Target, mycothiol acetyltransferase from Streptomycetaceae: MDQITFTNRDSRTSLGVRLATEEDLLELDRIDRALFGPMHYPFFVLRQLFDVHGQNLLVLADKHSLYGYVLLGTNRASELGWILGLGVDEPSRRSGHGRRLMLASLRQAAAMGLREVRLTVEPENAAAIQLYRSLGFTAGEQRDECFGPGGDRLTMSATLPAATV

Starting binder: SELEDVFRELLAVARKRGYSESKAVLLFGPMYRLFAKAYGGNEEATLKRLRDVVRDPERFKKRAKSFSEFYEDFDF

Computed backbone of the complex, before any changes:
């Protein structure tokens, strides 16, 4: 069993998923700039996400580099989570890194007692939809231009196993 | 910066309406990027639209079905 979990030490010689640390913020900033160019978050936003939601911010890293991140938003009262961001460094996009991050985030959500995780995706992004289906997400209805032209989103959801008492 | 100012305005609106500041922090990024995509990366248009939402979120929710779904699933 090779766990993509937090049981491995941070200094692993192989690639693993772990909680983000303060030291990751500069590299997260680099990844965000590479993915979004002029629309990247300013550093203060990444800092606040870390300070307020750091327990839900996972990174894929080895001892030399950071390859991606996933952000889980949670509503424990409704047992619902949302994948609010999934960013994989451009050279690594075809290496299964998105799947590894998503699996780790879903396991974290289940461990937190969440019963359902949702996300939105562009309906035309067949590769992302295929990935999410392989992880147990199913498509809901709904296309919608809520944010202007090209703003259509497909909501997908996955049911998680019930937390053990 | 202009983006930082818009973000602070969003937090102020969230606080005044009794919304969780934690929720506002979490949702700002996805909202920003959806508008940026809609306006082809035009920063000025993106920021103007974000300010519109910050200043009148109820009008925006009436015009934006997917935003309502996205926003209402989060706890206050």
């Amino acid at each position: 069993m090779d766990q993509i979990t937090f049981t491995n030490r941070d200094s692993r010689t192989s690639l693993g998923v772990r909680l983000a640390t303060e030291e990751d913020l500069l590299e997260l900033d680099r990844i965000d700039r590479a993915l979004f160019g002029p629309m990247h978050y300013p550093f203060f936003v990444l800092r606040q996400l870390f300070d307020v939601h750091g327990q839900n911010l996972l990174v894929l890293a080895d001892k030399h580099s950071l390859y991606g991140y996933v952000l889980l938003g949670t509503n424990r009262a409704s047992e619902l989570g949302w994948i609010l961001g999934l960013g994989v460094d451009e050279p690594s996009r075809r290496s299964g890194h998105g799947r590894r991050l998503m699996l780790a985030s879903l396991r974290q959500a289940a461990a937190m007692g969440l019963r359902e995780v949702r996300l939105t995706v562009e309906p035309e992004n067949a590769a992302a939809i295929q990935l999410y289906r392989s992880l147990g997400f199913t498509a809901g209805e709904q296309r919608d231009e809520c944010f202007g032209p090209g703003g259509d989103r497909l909501t997908m959801s996955a049911t998680l196993p019930a937390a053990t008492v | 910066s202009e983006l930082e100012d818009v973000f602070r305005e969003l937090l102020a609106v969230a606080r005044k309406r009794g919304y969780s500041e934690s929720k506002a922090v979490l949702l700002f990024g996805p909202m920003y990027r959806l508008f940026a995509k809609a306006y082809g990366g035009n920063e000025e248009a993106t920021l103007k639209r974000l300010r519109d939402v910050v200043r009148d979120p109820e009008r925006f929710k009436k015009r934006a079905k997917s935003f309502s779904e996205f926003y209402e699933d989060f706890d206050f």

All structures and binding effects here are predicted by computation, not measured.

## Design 1

Problem: True or false: the binder swaps S22->G, G29->A and E69->R barely change predicted binding.

Solution: True. In helix 2, G22 keeps the backbone hydrogen bond to target H53, and A29 adds packing against target Y41 and L49. In helix 4, R69 brings positive charge near target R118. Gains and costs may cancel, and the start remains the running best.

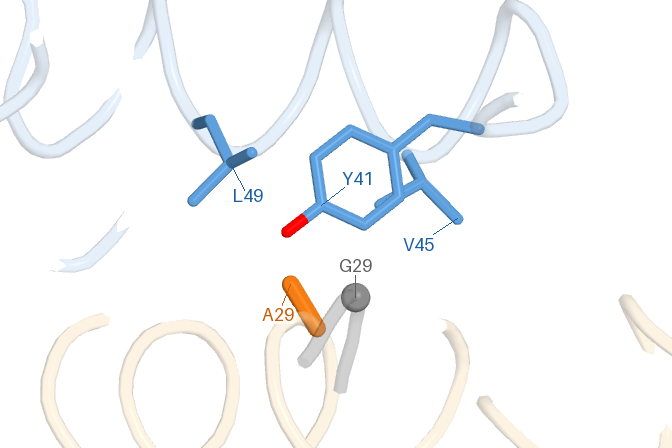
G29->A beside target Y41, V45 and L49, with old side chains gray, new ones orange and target residues blue. Here and below, any dashes link polar atoms that lie close in one sampled model; the description keeps to bonds found in a majority of the models.

## Design 2

Problem: Does the R63->Y variant lose predicted affinity?

Solution: Yes, and it is dropped. R63, in helix 4, has no stable target contact and the variant cannot be placed reliably, so contacts leave the loss unexplained.

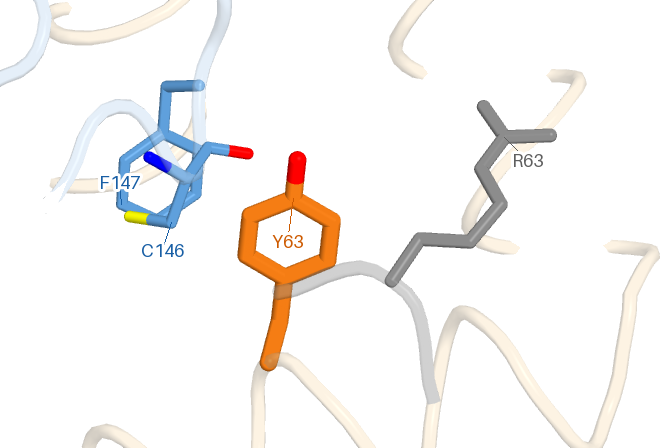
R63->Y overlaid on the earlier pose, near target C146 and F147.

## Design 3

Problem: Before I order A38->V with F67->H, are they predicted to hurt binding?

Solution: No, they are essentially neutral. Position 38 trades packing on target G148 for glancing contacts, while 67 moves from target F147 to C146. This target loop seems to tolerate the exchange, and the running best stands.

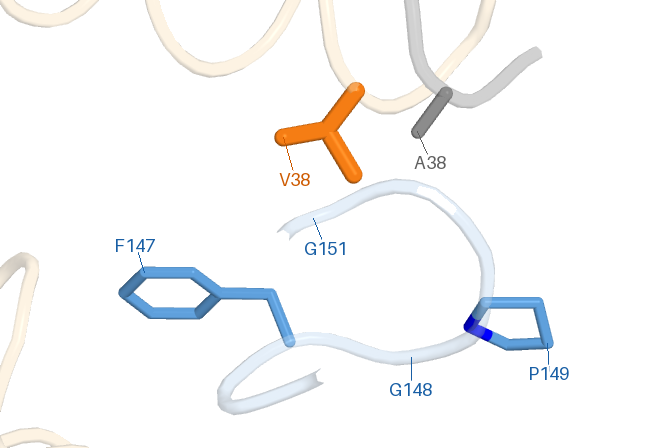
A38->V beside target F147, G148, P149 and G151.

## Design 4

Problem: Are L3->V, R63->Y and F74->L likely to reinforce the interaction?

Solution: No, it is likely left as is, and none is kept. V3, in helix 1, adds target F44 to its P42 contact. L74, in the tail, goes from grazing target N75 to packing on target W82 and L84, while Y63 finds no steady partner. The binder shifts and loses other packing, perhaps offsetting these gains.

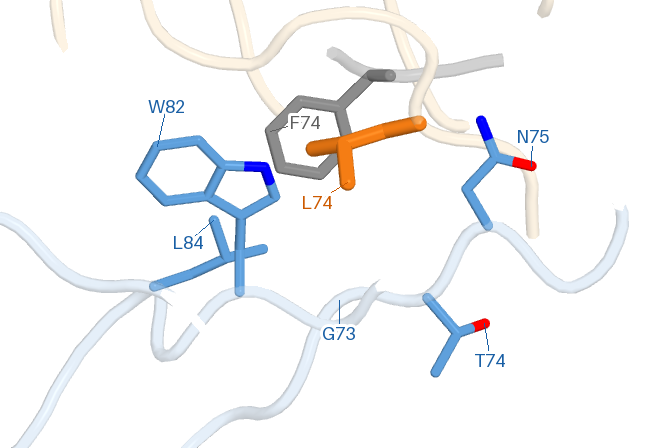
F74->L among target G73, T74, N75, W82 and L84.

## Design 5

Problem: True or false: compared with the running best, L26->I, R33->H and L34->Y change predicted binding very little.

Solution: False; it deteriorates sharply, leaving no reliable pose. In the running best, L26 packs on target H53, L71, G73 and L84, R33 forms a salt bridge with target D32, and L34 lies against target F147 and R153. Shorter, mostly uncharged histidine would struggle to keep that bridge, but no swap is isolated.

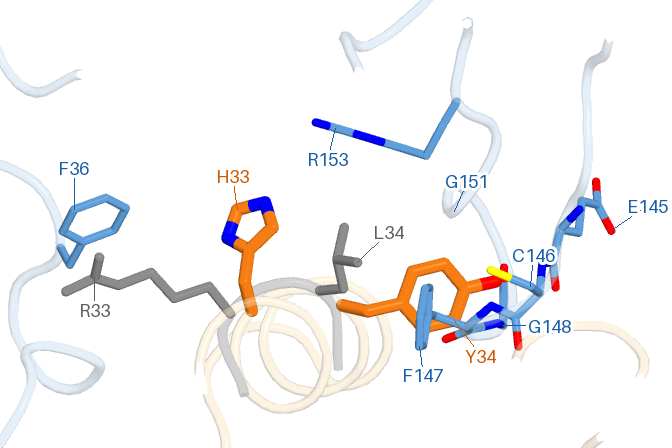
R33->H and L34->Y overlaid on the earlier pose, near target F36, F147 and R153.

## Design 6

Problem: Does the variant with F7->M, R33->F and L34->W lose predicted affinity?

Solution: Yes, heavily, and its placement is uncertain. The swaps remove the F7 ring from target F44 and Q48, erase the charge at 33 and enlarge 34. Design 5 also changes 33 and 34, suggesting that at least one is sensitive.

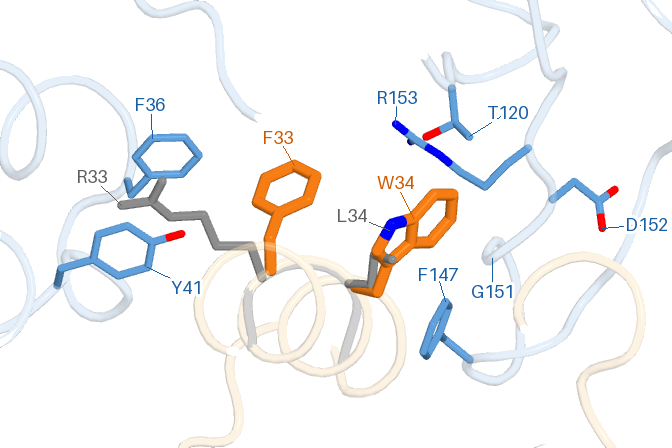
R33->F and L34->W overlaid on the earlier pose, near target F36, Y41, F147 and R153.

## Design 7

Problem: Before S22->M and F67->L go on the order sheet, are they expected to hurt binding?

Solution: Yes, predicted binding suffers greatly, with no dependable pose. Methionine might crowd target H53, which the S22 backbone bonds to, and leucine replaces the ring against target F147. This design cannot separate the two.

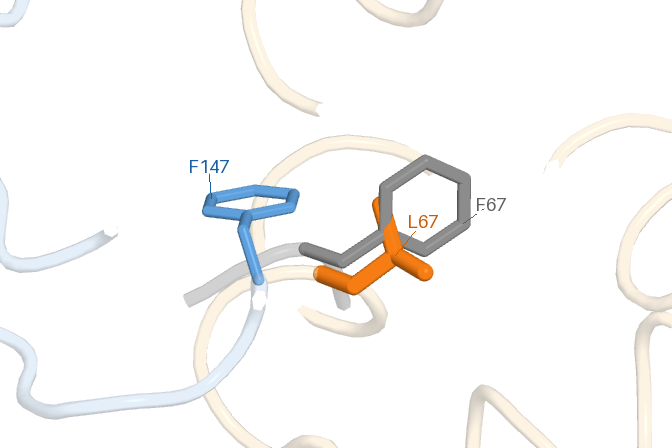
F67->L beside target F147.

## Design 8

Problem: Are L26->A and K37->N likely to reinforce the interaction?

Solution: No, they likely undermine it. Alanine cannot fill leucine's space by target L71 and L84, and neutral asparagine cannot keep the K37 salt bridge to target E122. Either could matter, though no trustworthy pose confirms it.

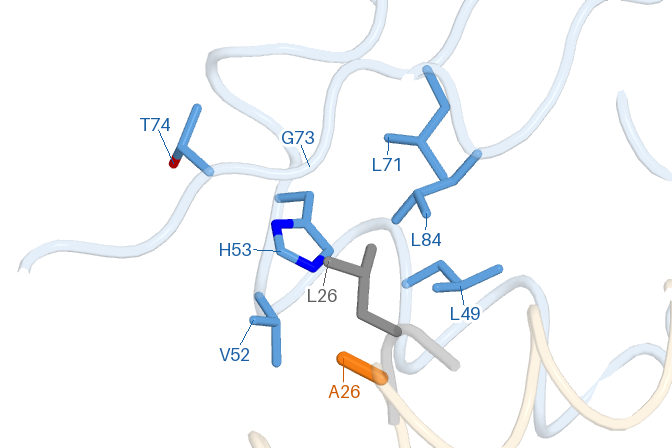
L26->A among target L49, H53, L71 and L84.

## Design 9

Problem: True or false: S22->G alone changes predicted binding very little.

Solution: False; it deteriorates, and the pose becomes uncertain. Glycine can still offer a backbone bond to target H53, but its flexibility may loosen helix 2. The accompanying swaps in design 1 may have compensated.

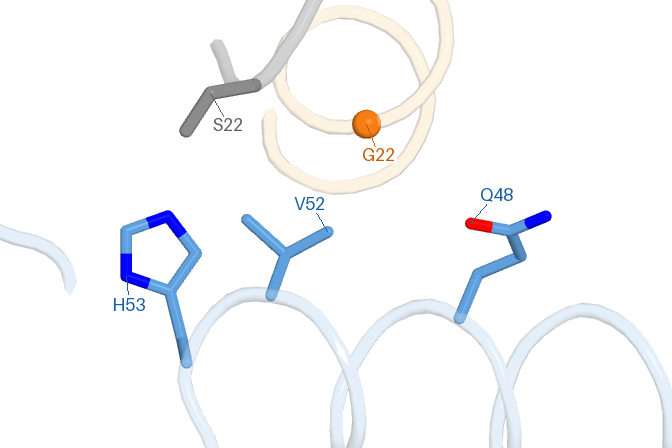
S22->G beside target Q48, V52 and H53.

## Design 10

Problem: Does the variant with E21->R, G29->A and R63->Y lose predicted affinity?

Solution: No, it gains and becomes the running best, carrying all three swaps forward. R21 hydrogen-bonds to target Q48, where glutamate had no steady partner. A29 packs on target Y41 and L49, which glycine hardly reached, and Y63 grazes target F147. The binder shifts, bringing its F70 onto target T120, C146 and F147. Since R63->Y alone scores worse, context evidently matters.

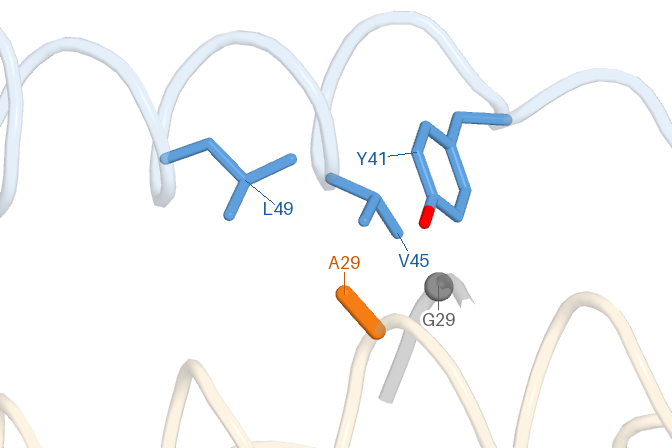
G29->A beside target Y41, V45 and L49.

## Design 11

Problem: Before I order R21->V with D73->E, are they predicted to hurt binding?

Solution: Yes, binding suffers. Valine gives up the hydrogen bond to target Q48 and only brushes target V52. The tail acid at 73 is marginal either way, so the lost bond is the likelier cause.

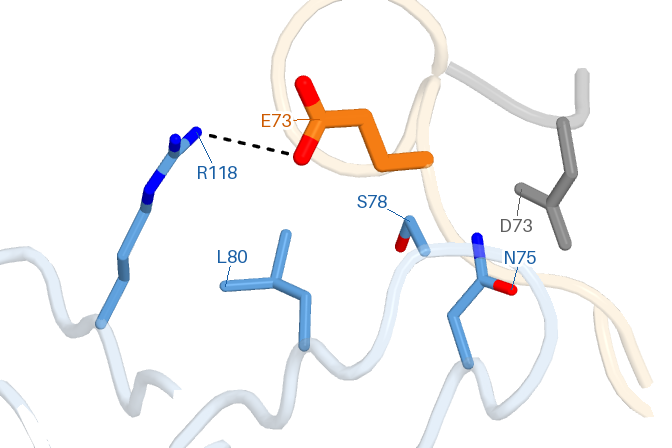
D73->E near target N75, S78, L80 and R118, with the old binder overlaid on the new pose.

## Design 12

Problem: Is L3->V likely to reinforce the interaction?

Solution: No, it is likely left as is, and L3 stays. Leucine packs on target P42, F44 and V45, while shorter valine keeps only P42. The extra reach appears dispensable.

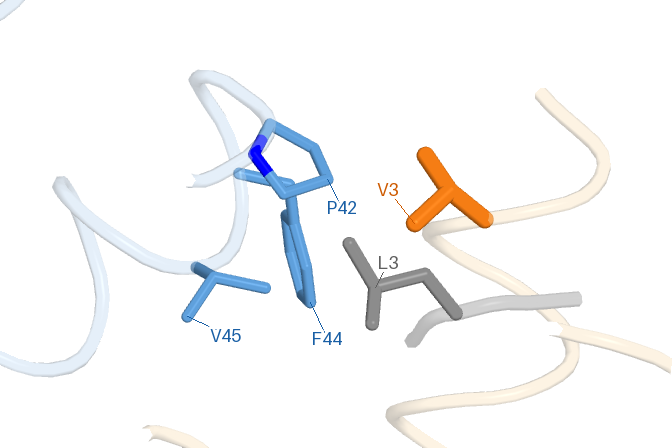
L3->V beside target P42, F44 and V45.

## Design 13

Problem: True or false: L3->Q, F67->V and D73->K change predicted binding very little.

Solution: False; it deteriorates sharply. Q3 retains target P42, V67 retains target F147, and K73 loses a faint touch on target N75. These contacts hardly explain so large a drop. Polar glutamine on a greasy patch, a small side chain at 67 or the charge reversal could each contribute.

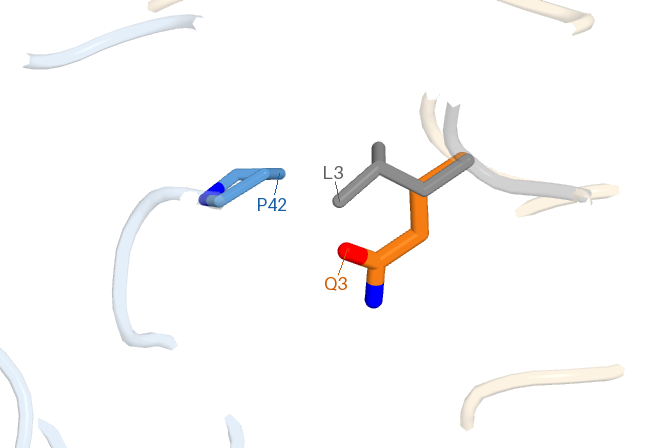
L3->Q beside target P42, with the old binder overlaid on the new pose.

## Design 14

Problem: Does the variant with L3->A, R21->L and A29->V lose predicted affinity?

Solution: Yes. A3 keeps only target P42, and L21 trades the bond to target Q48 for packing on target V52. V29 adds target V45, which binder F28 loses. As in design 11, a hydrophobic residue at 21 accompanies a loss, hinting that arginine's polar reach matters.

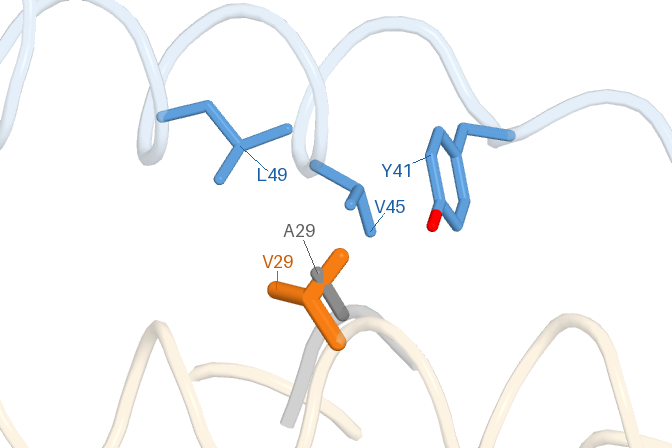
A29->V beside target Y41, V45 and L49.

## Design 15

Problem: Before P30->A and F70->Q go on the order sheet, are they expected to hurt binding?

Solution: No, they are predicted to help, and both join the running best. Q70 gives up phenylalanine's packing on target W82, C146 and F147 but hydrogen-bonds to target T120, and binder Y63 settles onto target F147. A30 loses a faint touch on target Y41, yet removing proline may steady helix 2. Either swap could be responsible.

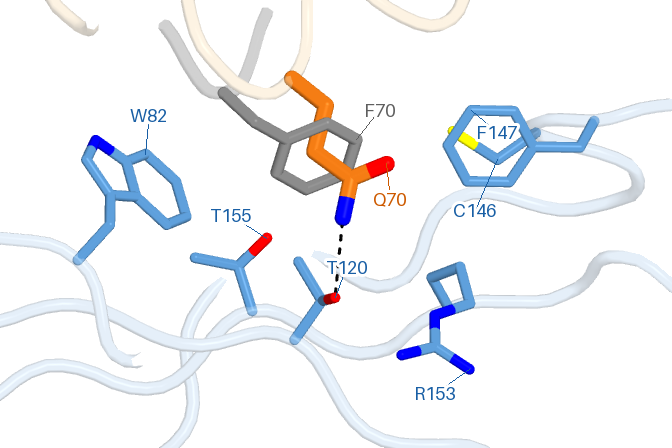
F70->Q among target W82, T120, C146 and F147.

## Design 16

Problem: Are F28->W and D75->Y likely to reinforce the interaction?

Solution: No, they likely undermine it severely. W28 packs on target V45 as phenylalanine does, and Y75, like the aspartate, only skims target N75. Added bulk or lost charge may matter, but the contacts give no clear reason.

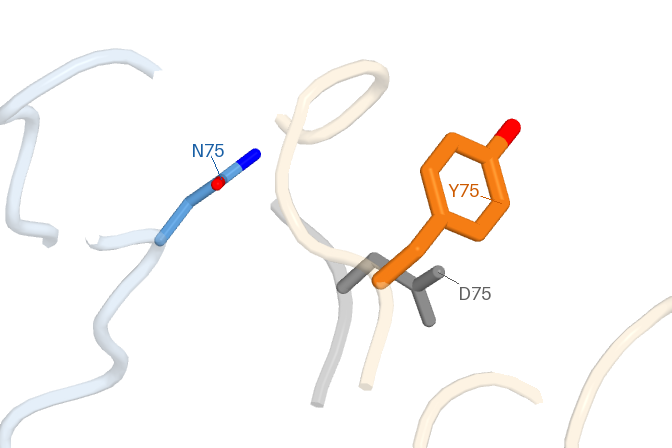
D75->Y beside target N75.

## Design 17

Problem: True or false: compared with the running best, F67->L changes predicted binding very little.

Solution: False; it improves, and the swap is kept. Leucine still packs on target F147. Binder A30 now joins it there, while binder F28 and Y32 gain target F44 and Y41, respectively, and some contacts elsewhere lapse. Leucine may let helix 2 seat better. The loss in design 7 therefore probably reflects S22->M or the earlier background.

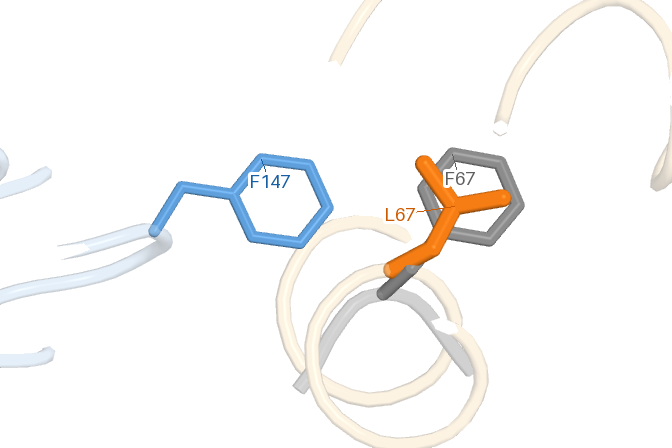
F67->L beside target F147.

## The final design

Design 17 is the overall best, predicted to bind far better than the start. It carries E21->R, G29->A, P30->A, R63->Y, F67->L and F70->Q.

Final binder: SELEDVFRELLAVARKRGYSRSKAVLLFAAMYRLFAKAYGGNEEATLKRLRDVVRDPERFKKYAKSLSEQYEDFDF

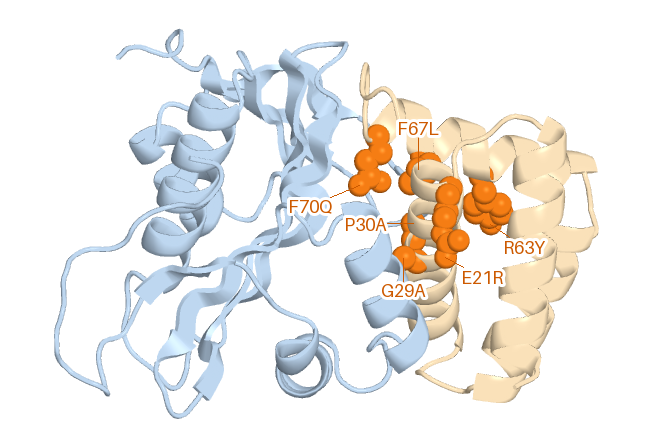
The final complex, target pale blue and binder pale orange, with changed side chains as orange spheres.

## What the predictions favor

Binder helix 2 carries much of the modelled interface. The predictions favor arginine at 21 for target Q48, serine at 22 for target H53, leucine at 26 for target L84, alanine at 29 for target Y41 and arginine at 33 for target D32. Hydrophobic L3, F7 and F28 cover the patch around target F44, with valine tolerated at 3.

Target F147 gathers binder A30, L34, Y63 and L67, with leucine preferred to phenylalanine at 67 in the final background. Glutamine at 70 is favored together with A30. In the tail, binder Y71 and F74 pack on target W82, while binder E72 and D73 pair with target R143 and R118, respectively.

The predictions argue against glycine at 22 on its own. Tested only in combinations, and so less certain, are the warnings against hydrophobic residues at 21, methionine at 22, shrinking L26, replacing R33, larger rings at 28 or 34, and removing the tail's negative charges.